Target, a dihydroorotase from Bacteroidota (possibly one domain of it): MKNNILNSVLLFFITAFMYSQSAASNFNVGDVFLIGTVKYNKYKYINFPRANFIIKKGGIANYKNIRGEKVVIIAIEEKNNGKHVATIKLSKPKKFFNSYKYVTVDVHQAIKNKELLRIQE

Starting design, a minibinder of 70 residues: SDAPYELLEAVVEELRAEAEARGIDAEDELEIRKMKVLYILNENEGNLSDEQVAEILAAFVEEFRAYLQQ

Folding the sequences together gives this model.
Amino acid sequence: MKNNILNSVLLFFITAFMYSQSAASNFNVGDVFLIGTVKYNKYKYINFPRANFIIKKGGIANYKNIRGEKVVIIAIEEKNNGKHVATIKLSKPKKFFNSYKYVTVDVHQAIKNKELLRIQE
Amino acid sequence: SDAPYELLEAVVEELRAEAEARGIDAEDELEIRKMKVLYILNENEGNLSDEQVAEILAAFVEEFRAYLQQ
């Protein structure tokens, strides 16, 4: 298989920073967001690990307790389909669910759907 | 099915051992790449053959090994 999936994987690992002049769509490495409150604590665009894998790593799978936490963008990738996928960590020196240092997020959709909330000004 | 995710965990453990054997502290870089692979698996859940999962994991392995050699 040397089609679109393999090419997407290779491009996803090749890091490139794209700086946009649009203030409404601009986000950069180092930006801080709040994790919002969502219906039923079911996040669609922040790609939290599944509960069974959290528990396997000795973590606490409580998606209610993540609300209001500050996260920082440490990397941003643009996929072939135009999506911006960021890698985020908690601003405090702790892991998501005591088990995962990093998660990915579909940044535009997460902001649009209030899963990530802007803090700045 | 959890099989692709269990394979990812196994691959990550193998790559961690490779980094340790080379004396390279690459834990953050490995965990970041793991979460990128997890994103790909989640985006395509239910639509990947065993061969496609193997190709994704192989691409991950090749890229991380190249990183270790920099």

The target site has a hydrophobic helical face formed by Ile5, Val9, Phe12 and Phe13. Its strands contribute Glu77 and Lys79, a loop presents Tyr100, Lys101 and Tyr102, and the stretch from Asn47 to Lys57 is rich in positive charge. The binder has three helices.

All structures and binding effects described here are computed, and none has been measured. Each variant is compared with the reference, the best design so far.

## Lys36

Problem: What happens when the binder's second helix changes from lysine 36 to isoleucine?

Solution: The mutation is predicted to be damaging. Lys36 lies against target Phe12 and Phe13 and forms a salt bridge with Glu77, while the variant has no reliable placement. Isoleucine offers hydrocarbon for the rings, but probably cannot make up for the lost charge pair.

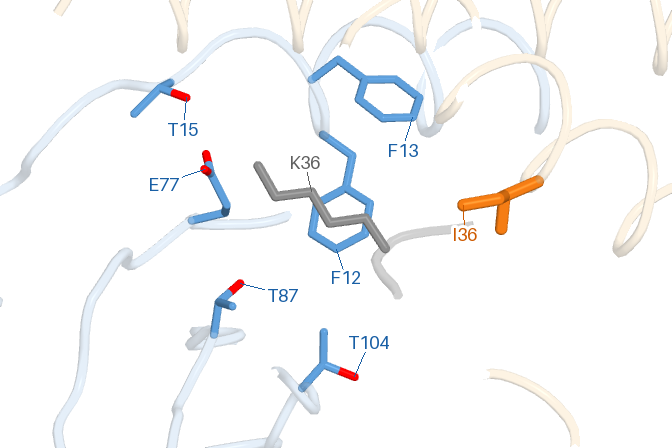
Lysine 36 (gray) to isoleucine (orange), overlaid on the reference pose, with target residues in blue, including Phe12, Phe13 and Glu77. Here and below, any dashes link polar atoms that lie close in one sampled model; a bond that most other predictions lack is treated as absent in the text.

## Glu43

Problem: How does the binder respond to glutamate 43 to glutamine, late in the second helix?

Solution: This change is predicted to be severely damaging. Glu43 pairs with target Lys79, and with glutamine the binding mode becomes uncertain. The two side chains are similar in size, which points to the negative charge as the important feature.

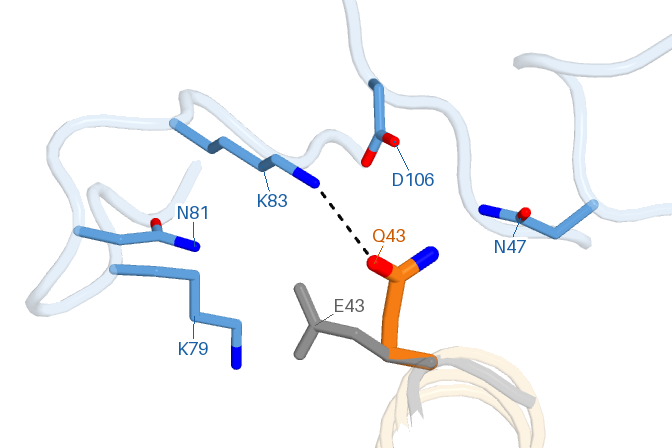
Glutamate 43 to glutamine, near target Lys79, Asn81 and Lys83.

## Leu38

Problem: What does leucine 38 to arginine do in the middle of the same helix?

Solution: Arginine is predicted to be advantageous, and this variant becomes the reference. Leu38 has no consistent partner, whereas Arg38 hydrogen bonds to the backbone of target Asn47 and Phe48 and rests on Pro49. Its long side chain, tipped with hydrogen bond donors, seems to reach a loop that leucine cannot use. Binder Val37 also gains contact with target Phe13, and binder Tyr39 a hydrogen bond to target Asp106.

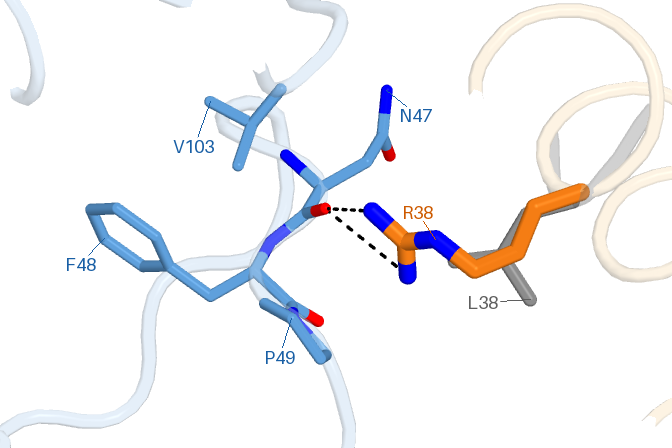
Leucine 38 to arginine, with target Asn47, Phe48, Pro49 and Val103.

## Tyr67

Problem: What follows from tyrosine 67 to phenylalanine, in the binder's third helix?

Solution: Removing the hydroxyl is predicted to be highly damaging. Tyr67 has no stable contact with the target, yet the variant cannot be placed with confidence. The contacts do not explain this result.

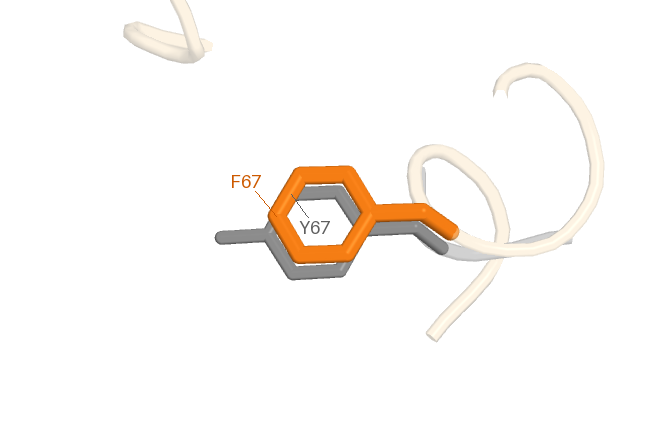
Tyrosine 67 to phenylalanine, with no target residue close enough to show.

## Glu6

Problem: How does glutamate 6 to glycine fare in the binder's first helix?

Solution: It is predicted to be strongly damaging. Glu6 leans on target Phe53, and the glycine variant has no dependable bound arrangement. Glycine removes the side chain and tends to destabilize helices, so either effect could contribute.

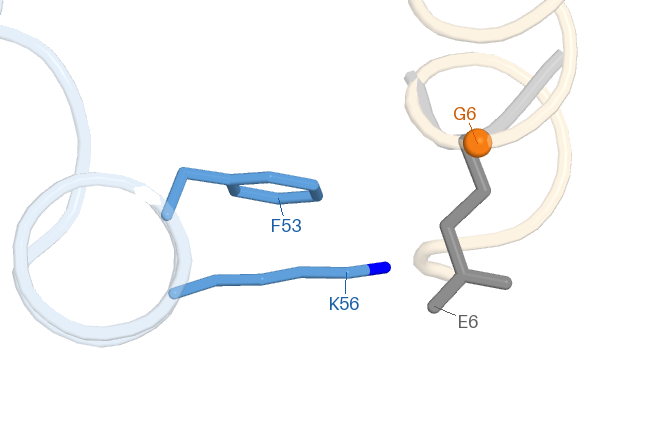
Glutamate 6 to glycine, overlaid on the reference pose beside target Phe53 and Lys56.

## Ala10

Problem: One turn further along, what comes of alanine 10 to glutamate?

Solution: The mutation is predicted to be very damaging. Neither residue engages the target steadily, although binder Glu43 gains a salt bridge with target Lys83. The contacts leave the decline unexplained, and an extra salt bridge evidently does not guarantee a better design.

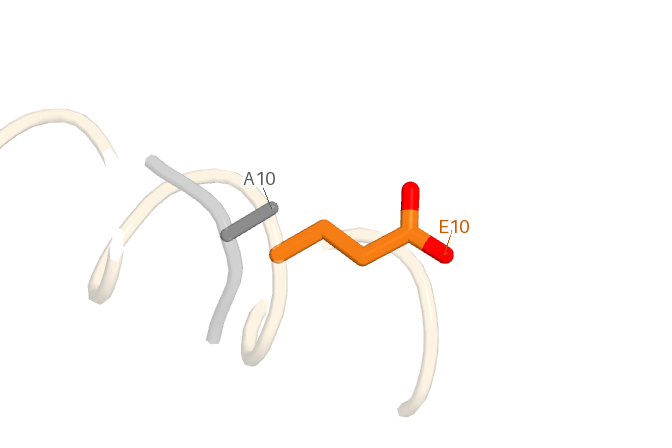
Alanine 10 to glutamate, with no target residue within drawing range.

## Tyr39

Problem: What is the effect of tyrosine 39 to valine in the binder's second helix?

Solution: Valine is predicted to be severely damaging. Tyr39 touches target Phe12, Lys79, Val85, Thr104 and Asp106, and hydrogen bonds to the last. The variant yields no trustworthy complex, probably because a short, nonpolar branch can neither span this surface nor replace the hydroxyl.

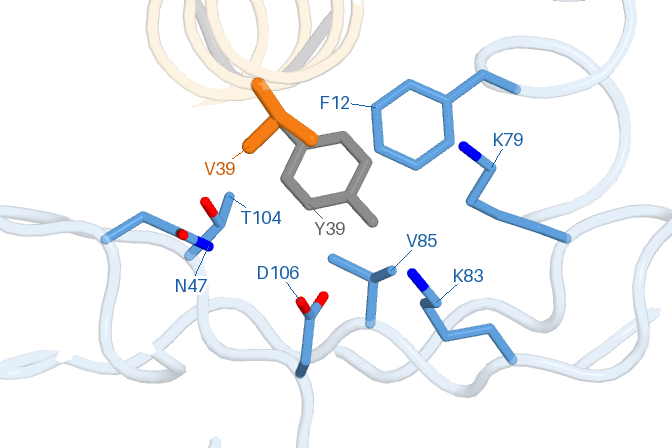
Tyrosine 39 to valine, overlaid on the reference pose among target Phe12, Lys79, Val85, Thr104 and Asp106.

## Glu43 again

Problem: What if the binder mutation is glutamate 43 to tyrosine?

Solution: This is predicted to be highly damaging. Tyrosine cannot reproduce the salt bridge to target Lys79, and the variant's position is unresolved. Two quite different neutral residues now fare alike, strengthening the case for a negative charge here.

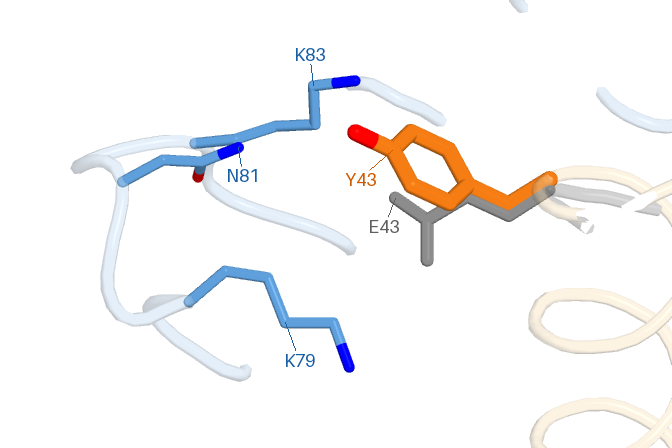
Glutamate 43 to tyrosine, beside target Lys79, Asn81 and Lys83.

## Asp28

Problem: Early in the binder's second helix, how does aspartate 28 to phenylalanine turn out?

Solution: The exchange is predicted to be strongly damaging. Asp28 forms a salt bridge with target Lys101 and both touches and hydrogen bonds to Tyr102. Phenylalanine can supply neither polar interaction, which may be why no convincing bound structure emerges.

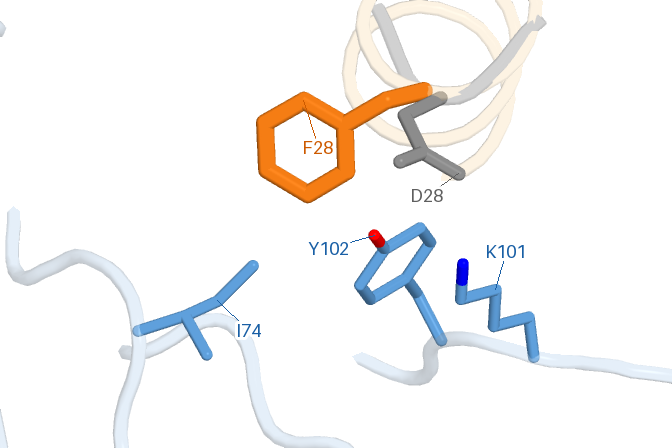
Aspartate 28 to phenylalanine, overlaid on the reference pose near target Ile74, Lys101 and Tyr102.

## Ile32

Problem: A turn later, what does isoleucine 32 to phenylalanine bring?

Solution: The larger residue is predicted to be very damaging. Ile32 nestles against target Ile74, Thr87 and Tyr102, while the variant has no reliable placement. Both side chains are hydrophobic, so the ring's size or shape is the likely difficulty.

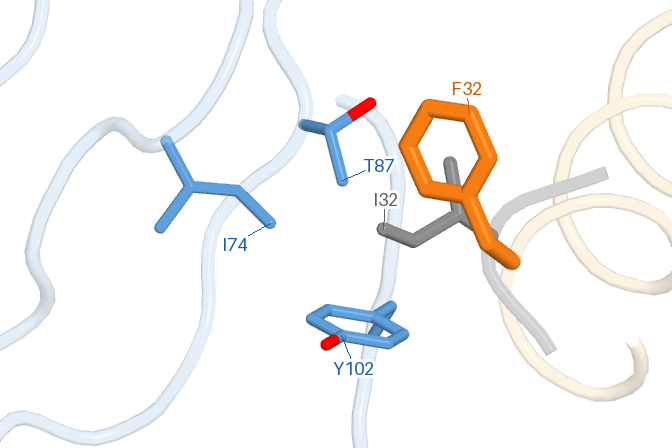
Isoleucine 32 to phenylalanine, with target Ile74, Thr87 and Tyr102.

## Glu55

Problem: What results from glutamate 55 to alanine in the binder's third helix?

Solution: Alanine is predicted to be severely damaging. Glu55 only grazes target Leu6, yet without it the binding mode is uncertain. So faint a contact does not account for so large an effect.

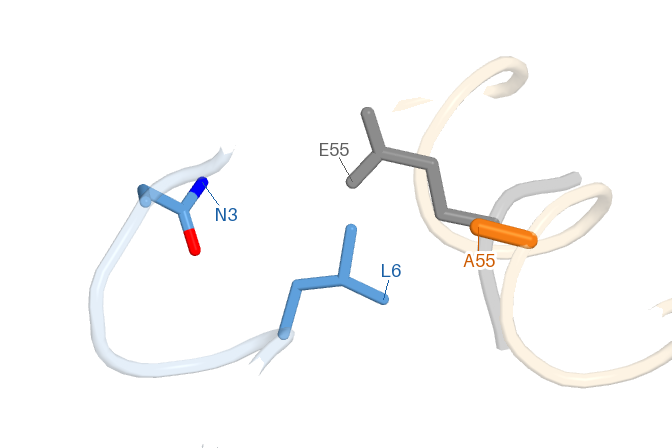
Glutamate 55 to alanine, near target Asn3 and Leu6.

## Glu31

Problem: Back in the binder's second helix, how does glutamate 31 to methionine compare?

Solution: It is predicted to be highly damaging. Glu31 rests against target Tyr102, and the variant cannot be positioned confidently. Methionine has similar length but no charge, suggesting that polarity matters beside this loop, even though Glu31 makes no salt bridge to it.

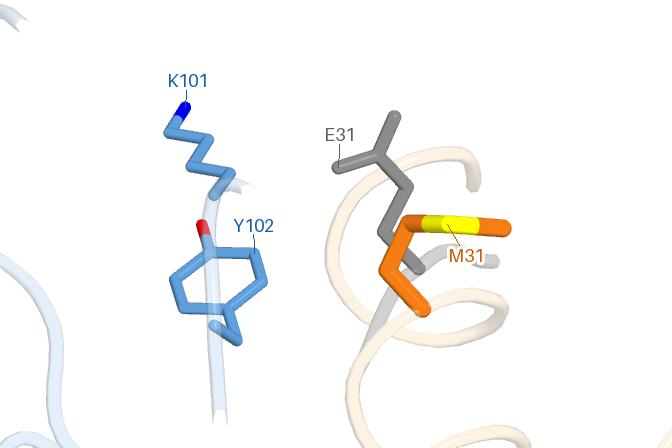
Glutamate 31 to methionine, beside target Lys101 and Tyr102.

## Glu31 again

Problem: At the same position, what about glutamate 31 to aspartate?

Solution: This mutation is predicted to be advantageous and joins Arg38 in the reference. Asp31 keeps the contact with target Tyr102. The only new feature puts binder Arg16 near the like charge of target Lys57, so the contacts do not explain the gain. Taken with methionine, the result suggests that a short acidic residue suits this position.

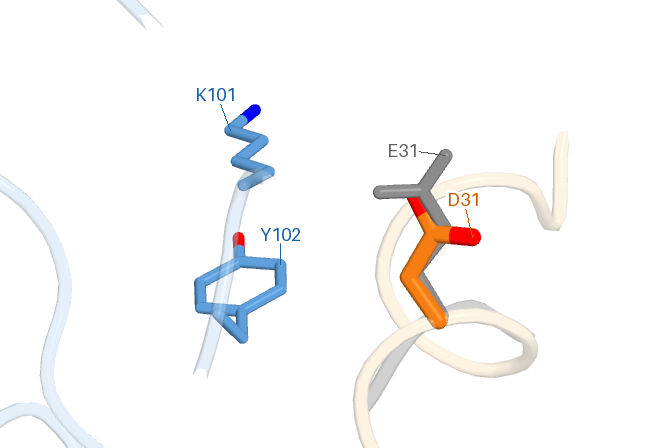
Glutamate 31 to aspartate, with target Lys101 and Tyr102.

## Ile40

Problem: What happens with isoleucine 40 to arginine, further along that binder helix?

Solution: Here arginine is predicted to be strongly damaging. Ile40 sits on target Val9 and Phe12, and the variant gives no dependable complex. Burying a charge against this hydrophobic face is probably costly.

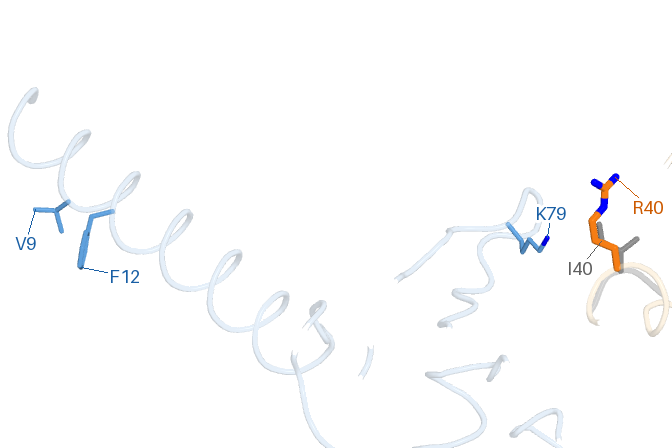
Isoleucine 40 to arginine, near target Val9, Phe12 and Lys79.

## Met35

Problem: How does methionine 35 to glutamine affect the middle of the binder's second helix?

Solution: Glutamine is predicted to be advantageous and is carried into the reference. Like methionine, it lies against target Tyr100, Tyr102 and Val103. Elsewhere, binder Asp28 loses its hydrogen bond to target Tyr102, Arg38 its bond to target Phe48, and Tyr39 its packing against target Asp106. An amide may suit these partly polar surroundings, but the contacts alone do not show why the design improves.

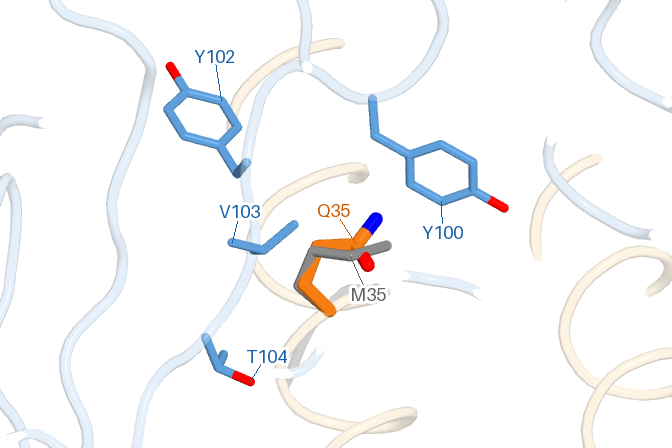
Methionine 35 to glutamine, among target Tyr100, Tyr102, Val103 and Thr104.

## Val37

Problem: Two residues on, what does valine 37 to lysine do?

Solution: The change is predicted to be damaging. Val37 just brushes target Phe13, and Lys37 finds no lasting partner. Binder Arg38 regains its hydrogen bond to target Phe48, but Ile40 loses target Val9 and Glu43 its salt bridge to target Lys79. These losses plausibly outweigh the gain.

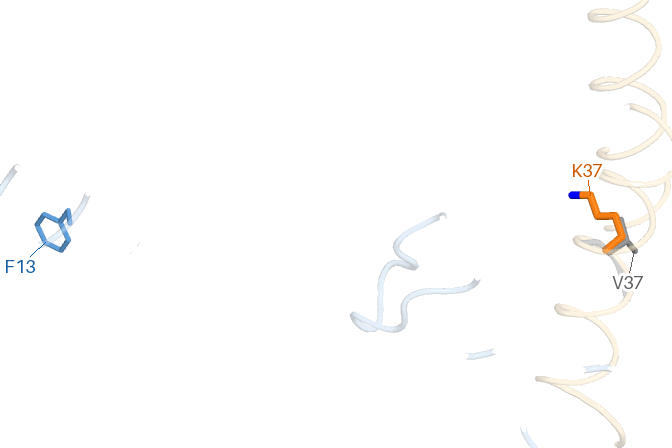
Valine 37 to lysine, beside target Phe13.

## Ile56

Problem: In the binder's third helix, what comes of isoleucine 56 to tryptophan?

Solution: Tryptophan is predicted to be damaging. Ile56 fits against target Ile5 and Val9, whereas Trp56 holds no consistent contact. Binder Glu9 gains a salt bridge to target Lys57 and Asp28 recovers its hydrogen bond to target Tyr102, but Ile40 and Glu43 again lose target Val9 and Lys79. The bulky ring may shift how the binder sits.

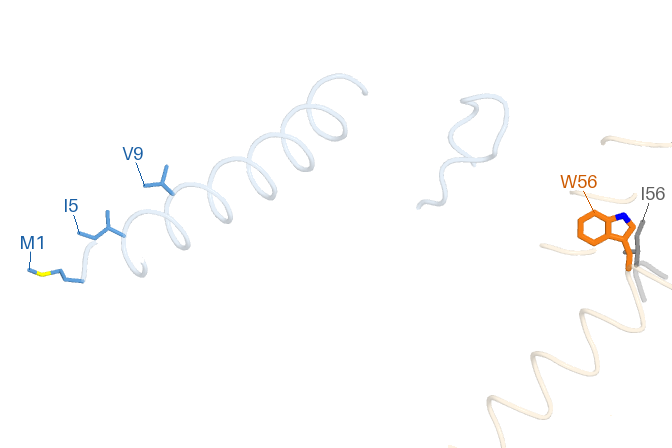
Isoleucine 56 to tryptophan, with target Met1, Ile5 and Val9.

## What the target wants

The best design combines leucine 38 to arginine, glutamate 31 to aspartate and methionine 35 to glutamine. Together they are predicted to be strongly advantageous over the start, and the interface is modelled with confidence.

Final design: SDAPYELLEAVVEELRAEAEARGIDAEDELDIRKQKVRYILNENEGNLSDEQVAEILAAFVEEFRAYLQQ

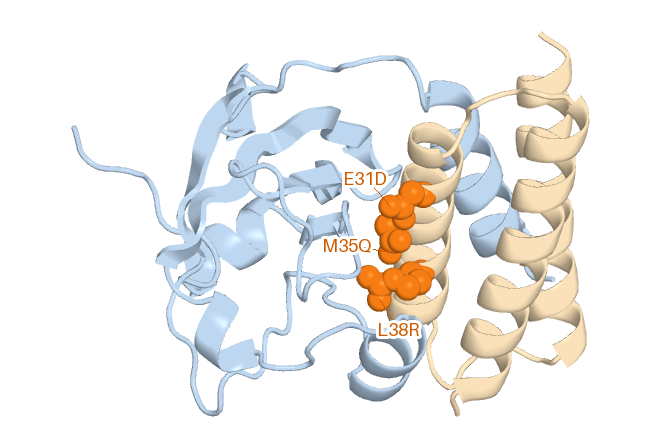
The final complex, with the target pale blue, the binder pale orange and the mutated side chains Asp31, Gln35 and Arg38 as orange spheres.

The predictions favor a binder whose second helix carries most of the interface. They favor isoleucine at binder position 32 against target Thr87 and Tyr102, isoleucines at 40 and 56 against the target's hydrophobic helix, and a broad tyrosine at 39. Around these, they favor complementary charges: binder Asp28, Lys36 and Glu43 opposite target Lys101, Glu77 and Lys79, respectively. In the first helix, binder Glu6 meets target Phe53 and Lys56.

Facing the target's loops, the preferred binder side chains are polar: a short acid at 31, an amide at 35 and an arginine at 38 that reaches the backbone. The predictions disfavor neutralizing the paired charges, placing large rings at 32 or 56, shrinking Tyr39, or adding positive charge at 37 or 40. They also favor retaining binder Ala10, Glu55 and Tyr67, a reminder that a residue with little or no target contact is not necessarily free to change.